# Design review: a minibinder against a HicB family antitoxin

The target was a type II toxin-antitoxin system HicB family antitoxin from Bacteroidota.

Target sequence: MRKLRAIISKGPEDYGAWIEKFPGVYGAGETVAEAKKNLKEGLKLYVKHNEVPDWLKNKEYVVIYKYDSQSFLNYFKGIFTNAALERLSGINQRQINHYATGRKKPRPEQLKKLEIGIHKLAGELLAVEL

Starting binder sequence: MKIKLSQREYSKLFRAALSDNPKAKKEAAEILREAYKYRRGDMPKELAEAIKRLLEILEKEEQ

All structures and effects on binding described here were computed, and none was measured experimentally.

## Around target W18 and D14

The first step changed E to H at position 46, in binder helix 3. The starting design could not be placed reliably on the target, so the glutamate's contacts were unknown. When the substitution was modeled, the complex was stabilized, and this became the best design so far. H46 packed against target W18, suggesting that a ring next to the tryptophan helped settle the binder.

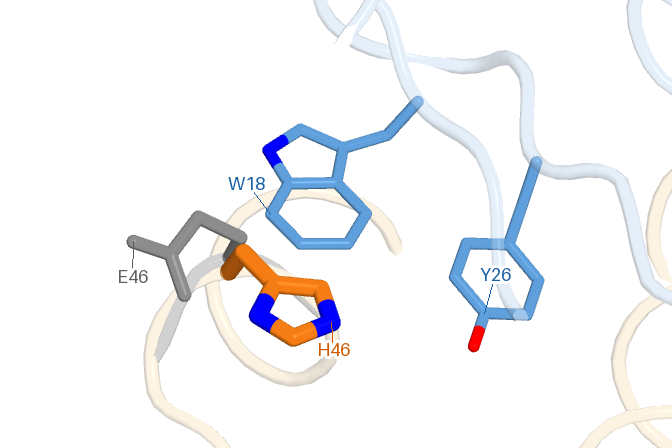
E to H at position 46 near target W18 and Y26, with the old side chain gray, the new one orange and target residues blue. The close-ups each come from a single predicted structure, whose polar contacts are dashed; some don't hold up in repeat predictions, and the text doesn't count them.

Next came Q to E at position 7, in helix 1, where the glutamine had packed against and hydrogen-bonded to target D14 and Y26. Predicted binding improved, and the substitution was kept. E7 still touched both residues, but brought its negative charge near target E13 and D14, while binder R8 lost contact with target A28. These contacts did not explain the gain.

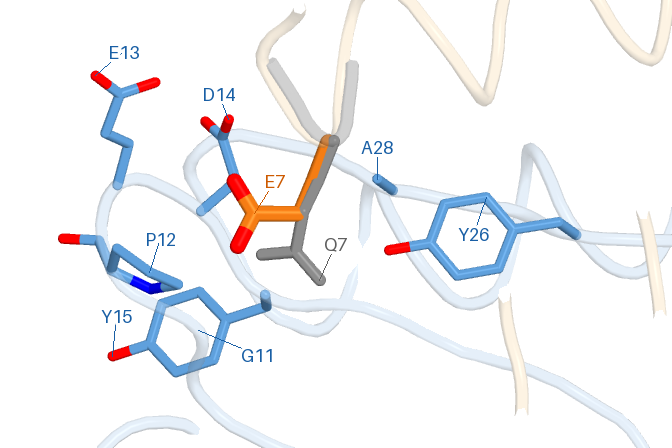
Q to E at position 7, with target E13, D14 and Y26.

The same site then went from E to N at position 7, replacing the glutamate that lay against target D14 and Y26. With asparagine in place, the modeled target was engaged less well than by the best design so far, so E7 stayed. N7 hydrogen-bonded to both residues and removed the charge repulsion, but as with glutamine, apparently better contacts brought no advantage.

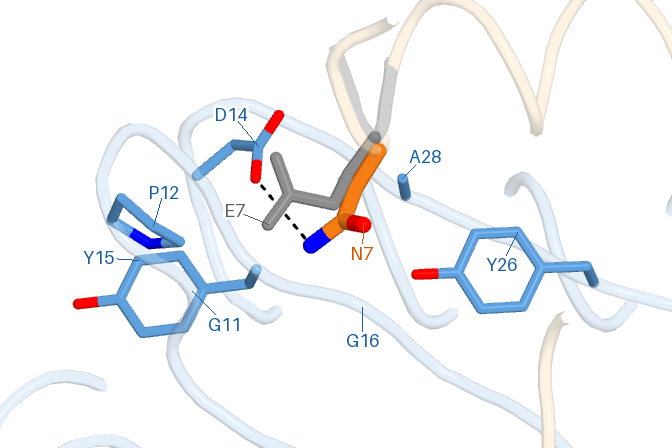
E to N at position 7, with target D14 and Y26.

## Helix 3 and the target loop around P23

A to Q at position 50 replaced an alanine that only grazed target P23, G24 and V25. The substitution was expected to tighten binding and was carried forward. Q50 packed against target W18 and hydrogen-bonded to the backbone of G24. The longer side chain probably bridged a gap, bringing its amide within reach of the loop's main chain.

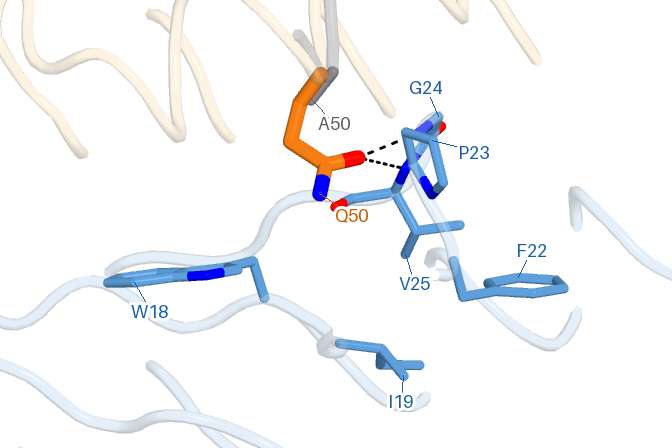
A to Q at position 50, with target W18, P23, G24 and V25.

The next step combined R to M at position 53 with I to L at position 57. R53 had rested on target P23, and I57 on target Y46. Tighter binding was computed for the pair, and both were kept. M53 lay against target K21 and P23, and L57 also met P23. Nonpolar cover for the proline, or removal of a positive charge near the lysine, may have helped, though neither substitution was tested alone. Helix 1 contacts shifted too, with binder E7 gaining hydrogen bonds to target D14 and Y26.

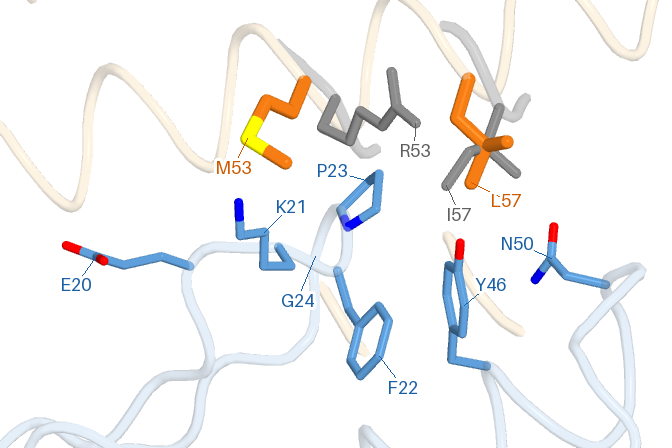
R to M at position 53 and I to L at position 57, with target K21, P23 and Y46.

## Helix 1 and the target's acidic patch

R to E at position 8 reversed the charge of an arginine that formed salt bridges with target D14 and E30 and packed along A28 and G29. Against the best design so far, it lost heavily on predicted binding and was dropped. E8 retained a backbone hydrogen bond to target D14, but the salt bridges and packing vanished, and its carboxylate sat near target D14 and E34. Attraction had probably turned into repulsion.

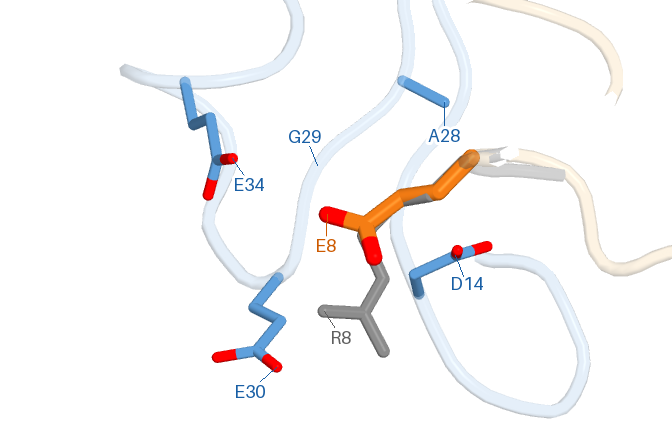
R to E at position 8, with target D14, E30 and E34.

E to I at position 7 was paired with L to I at position 55. E7 had hydrogen-bonded to target D14 and Y26, whereas L55 had no persistent target contact. When the pair was modeled, the complex was destabilized, and neither was kept. I7 packed against target D14, Y15 and A28 without those hydrogen bonds, and binder S11 lost its packing against target Y26. Lost polar contacts may have mattered, but an indirect effect of I55, still off the interface, could not be excluded.

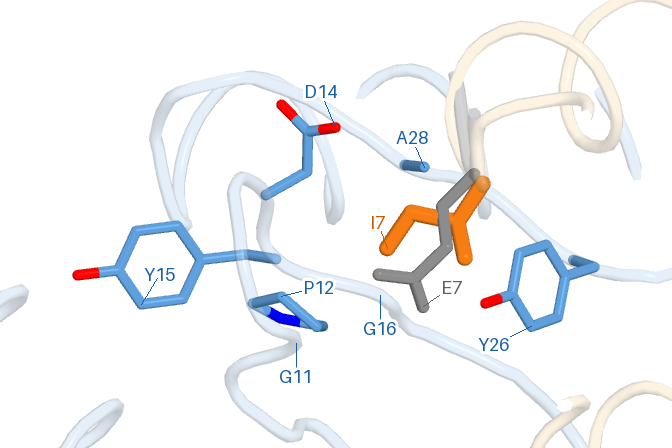
E to I at position 7, with target D14, Y15, Y26 and A28.

## The rim of the interface

Another step made D to E at position 42 and E to Q at position 61. D42, in helix 2, had no lasting contact with the target, and E61 only brushed target N50. Predicted binding was about the same, and the pair was not adopted. E42 remained out of contact, while Q61 hydrogen-bonded to target N50. Such a peripheral bond may offer little over bonding to water.

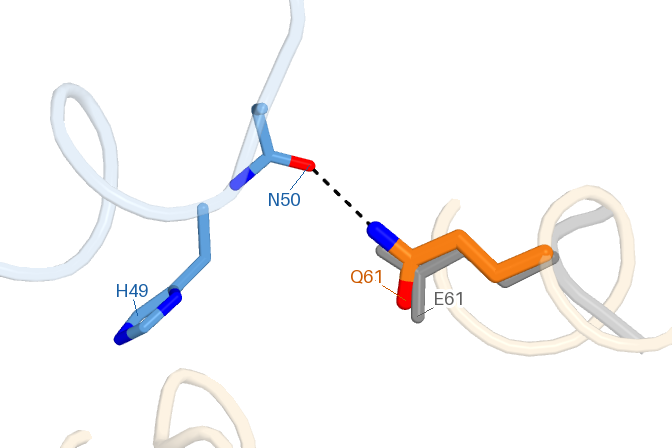
E to Q at position 61, with target H49 and N50.

K to P at position 45 replaced a helix 3 lysine that had no regular partner on the target. With proline in place, the target was predicted to be engaged less well, so K45 stayed. P45 also made no sustained contact, but among several shifts elsewhere, binder Q50 lost a hydrogen bond to the target I19 backbone and binder L18 left target G24. Proline restricts the backbone and may have altered how the helix sat.

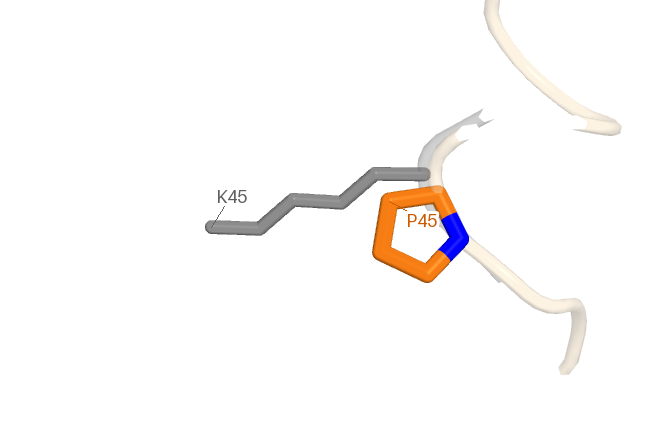
K to P at position 45, with no target residue near enough to be drawn.

E to F at position 61 put an aromatic ring where glutamate had skimmed target N50. The substitution was expected to weaken binding and was set aside. F61 made only the same marginal contact, so the ring apparently found no surface to bury itself against.

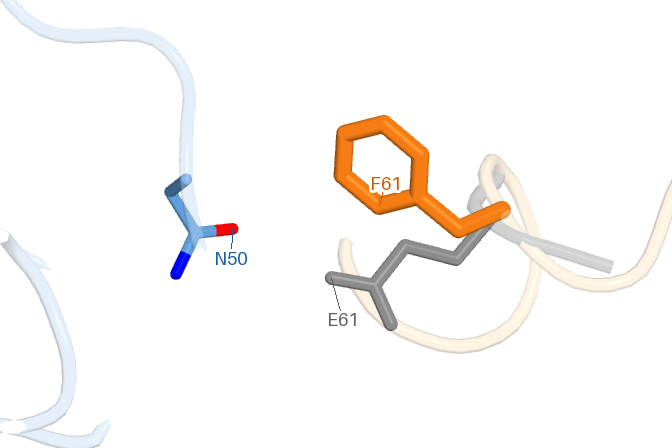
E to F at position 61, with target N50.

## Polar contacts near target D14, G24 and N50

E to F at position 7 came with Q to H at position 50. In the best design so far, E7 hydrogen-bonded to target D14 and Y26, and Q50 by now bonded to the backbone of target I19, F22, G24 and V25. Weaker binding was computed, and both were discarded. F7 spread over target G11, D14, Y15, G16 and Y26. H50 packed against target W18 and G24 and kept the bonds to I19 and G24, but not those to F22 and V25. The added packing may not have repaid the lost side-chain bonds, though the cost could not be assigned to either site.

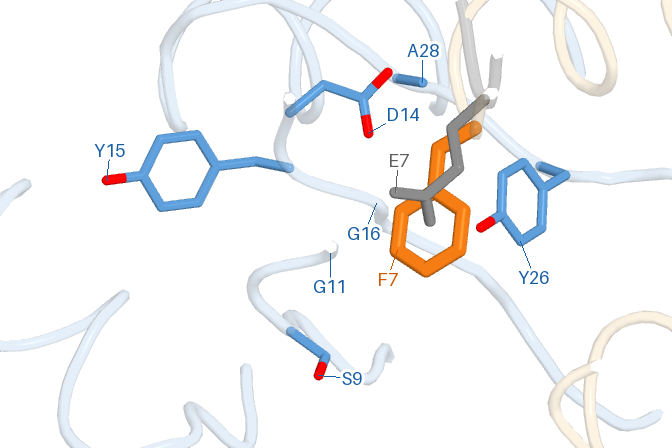
E to F at position 7, with target G11, D14, Y15, G16 and Y26.

E to G at position 7 removed the side chain that touched target D14 and bonded to Y26. It lost to the best design so far on predicted binding and was not kept. G7 held a backbone hydrogen bond to target D14, but neighboring binder R8 let go of D14 and gained a salt bridge with target E34. Glycine may have loosened this part of helix 1 and displaced the arginine.

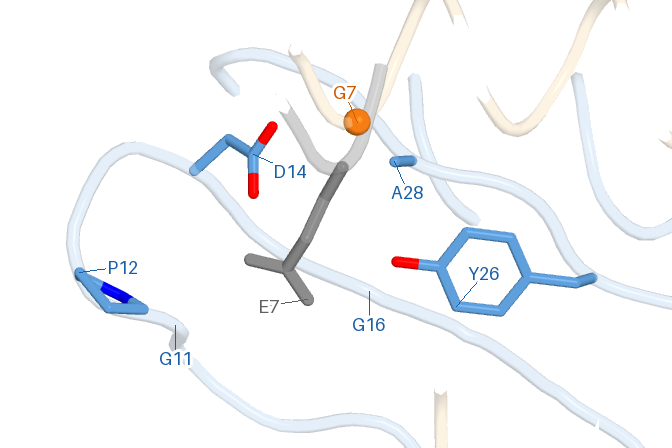
E to G at position 7, with target D14 and Y26.

E to Q at position 61 was then tried alone, at the glutamate that lightly touched target N50. When it was modeled, the stability of the complex was essentially unaffected, and E61 stayed. Q61 again hydrogen-bonded to target N50, while binder E7 lost its backbone bond to target D14. The rim contact again seemed to bring no net benefit.

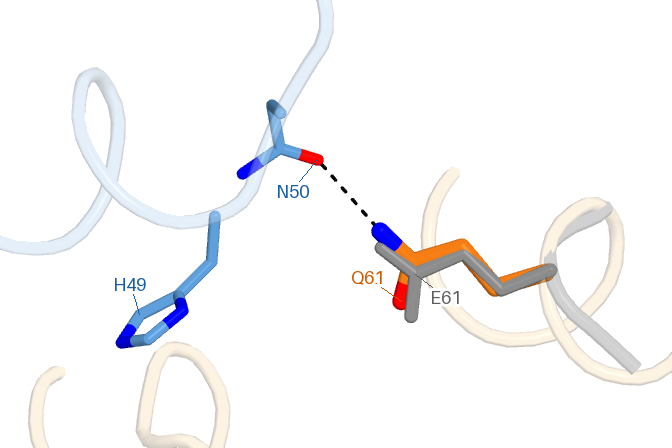
E to Q at position 61, beside target H49 and N50.

## The target helix at N38 and the surface around Y26

R to N at position 15 shortened a helix 1 residue that had lain along target N38, E41, G42 and L45. Predicted binding was impaired, so R15 was retained. N15 hydrogen-bonded to the target N38 backbone and still touched L45, but no longer reached E41 or G42. Arginine's length probably let it cover more of this helix.

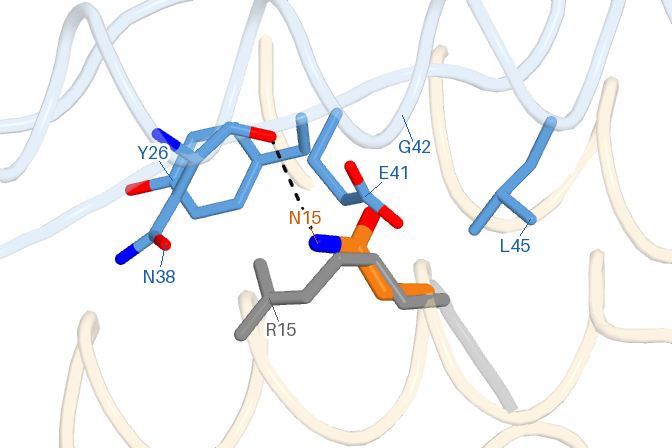
R to N at position 15, with target N38, E41, G42 and L45.

R to I at position 15 was combined with Q to A at position 50, replacing both the arginine on the target helix and the glutamine bonded to the target loop. With these in place, modeled engagement was far poorer than in the best design so far, and the pair was rejected. I15 reached only target E41 and L45, and A50 scarcely met target G24, V25 and Y26. Both sites plausibly contributed, since a shorter residue at each had already fared worse.

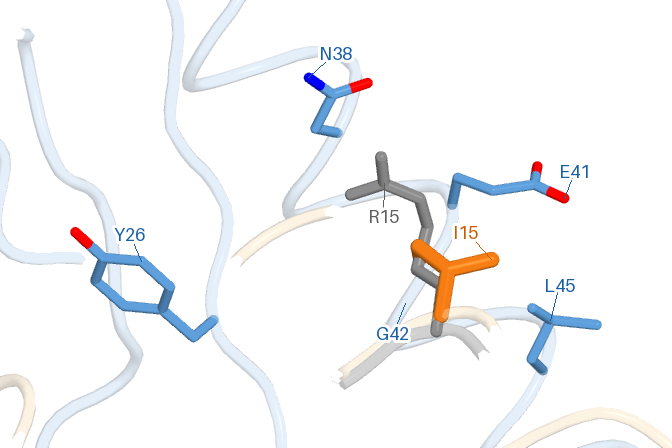
R to I at position 15, with target N38, E41, G42 and L45.

E to G at position 7 returned alongside S to N at position 11. E7 had bonded to target D14 and Y26, while S11 nestled against target Y26, G27 and A28 and hydrogen-bonded to the A28 backbone. The pair was expected to weaken binding and was not carried forward. N11 kept that bond and reached target N38, but left Y26 and G27. G7 made little contact, and binder R8 again lost target D14. Glycine alone had already been unfavorable, so the asparagine's effect remained unclear.

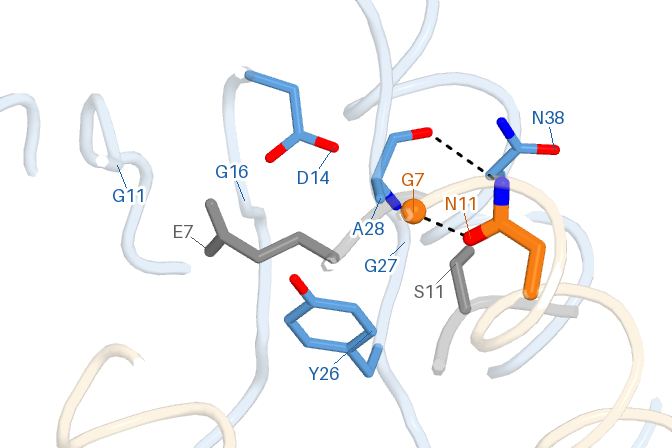
S to N at position 11 and E to G at position 7, with target D14, Y26, A28 and N38.

Q to I at position 50 was made with L to A at position 54. Q50 had bonded to the target loop's backbone, and L54 had covered target P23 and G24. Much weaker binding was computed, and neither was kept. I50 packed against target W18, G24 and Y26 but had no side-chain group for hydrogen bonding, and A54 hardly reached P23 and G24. Losing polar and nonpolar holds on the same loop probably explained the large drop.

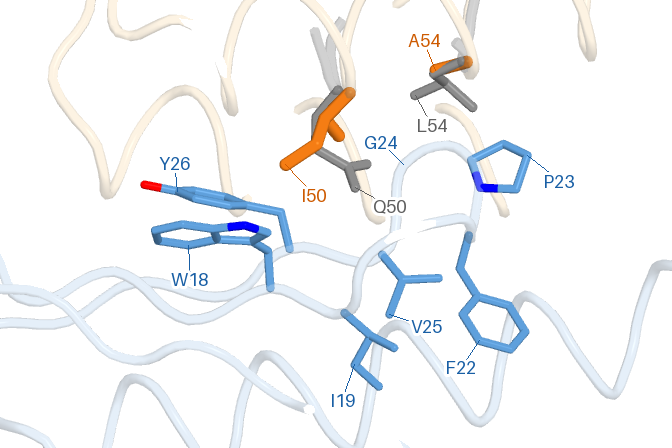
Q to I at position 50 and L to A at position 54, with target W18, P23, G24 and Y26.

F to M at position 14 replaced a helix 1 ring that rested on target G24 and Y26. It roughly tied with the best design so far on predicted binding, and F14 stayed. M14 touched the same residues, while binder S11 and H46 gained hydrogen bonds to target Y26. A flexible hydrophobic side chain apparently could stand in for the ring.

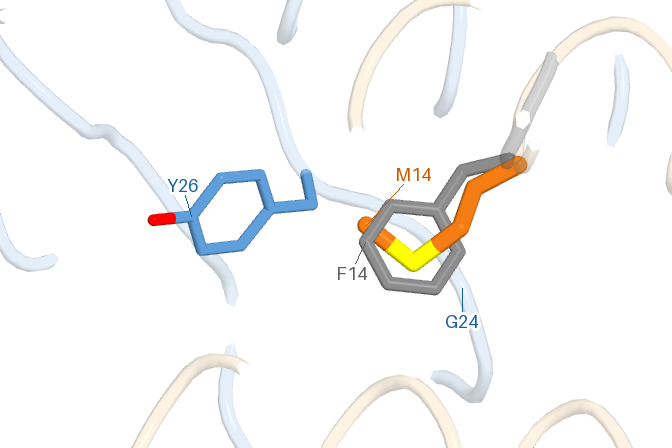
F to M at position 14, with target G24 and Y26.

## The whole interface

The best design overall carried E to H at position 46, Q to E at position 7, A to Q at position 50, R to M at position 53 and I to L at position 57. Its predicted binding was far better than that of the starting design, and its interface was modeled with confidence.

Final binder sequence: MKIKLSEREYSKLFRAALSDNPKAKKEAAEILREAYKYRRGDMPKHLAEQIKMLLELLEKEEQ

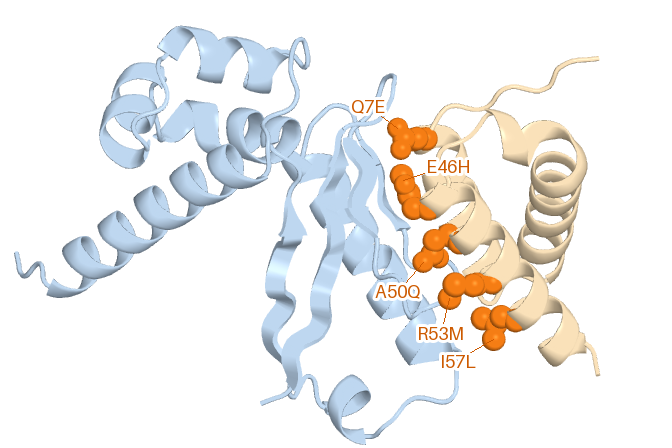
The final complex, with the target pale blue, the binder pale orange and side chains that differ from the start as orange spheres.

On binder helix 1, the predictions favored arginine at position 8 against target D14 and E30, and a long side chain such as arginine at position 15 along the target helix. Binder S11 fitted closely against the target strand from Y26 to A28, and position 14 accepted either phenylalanine or methionine. Glutamate fared best of the residues tried at position 7, despite the acidic target residues nearby.

On helix 3, they favored histidine at position 46 against target W18 and glutamine at position 50 to hydrogen-bond with the target loop's backbone. Nonpolar side chains at binder positions 53, 54 and 57 suited target P23, though that evidence came only from paired substitutions.

The predictions argued against a negative charge at binder position 8, glycine at 7, proline at 45, phenylalanine at 61 and shorter side chains at 15 or 50. They gave no reward for an extra hydrogen bond to target N50 at the rim.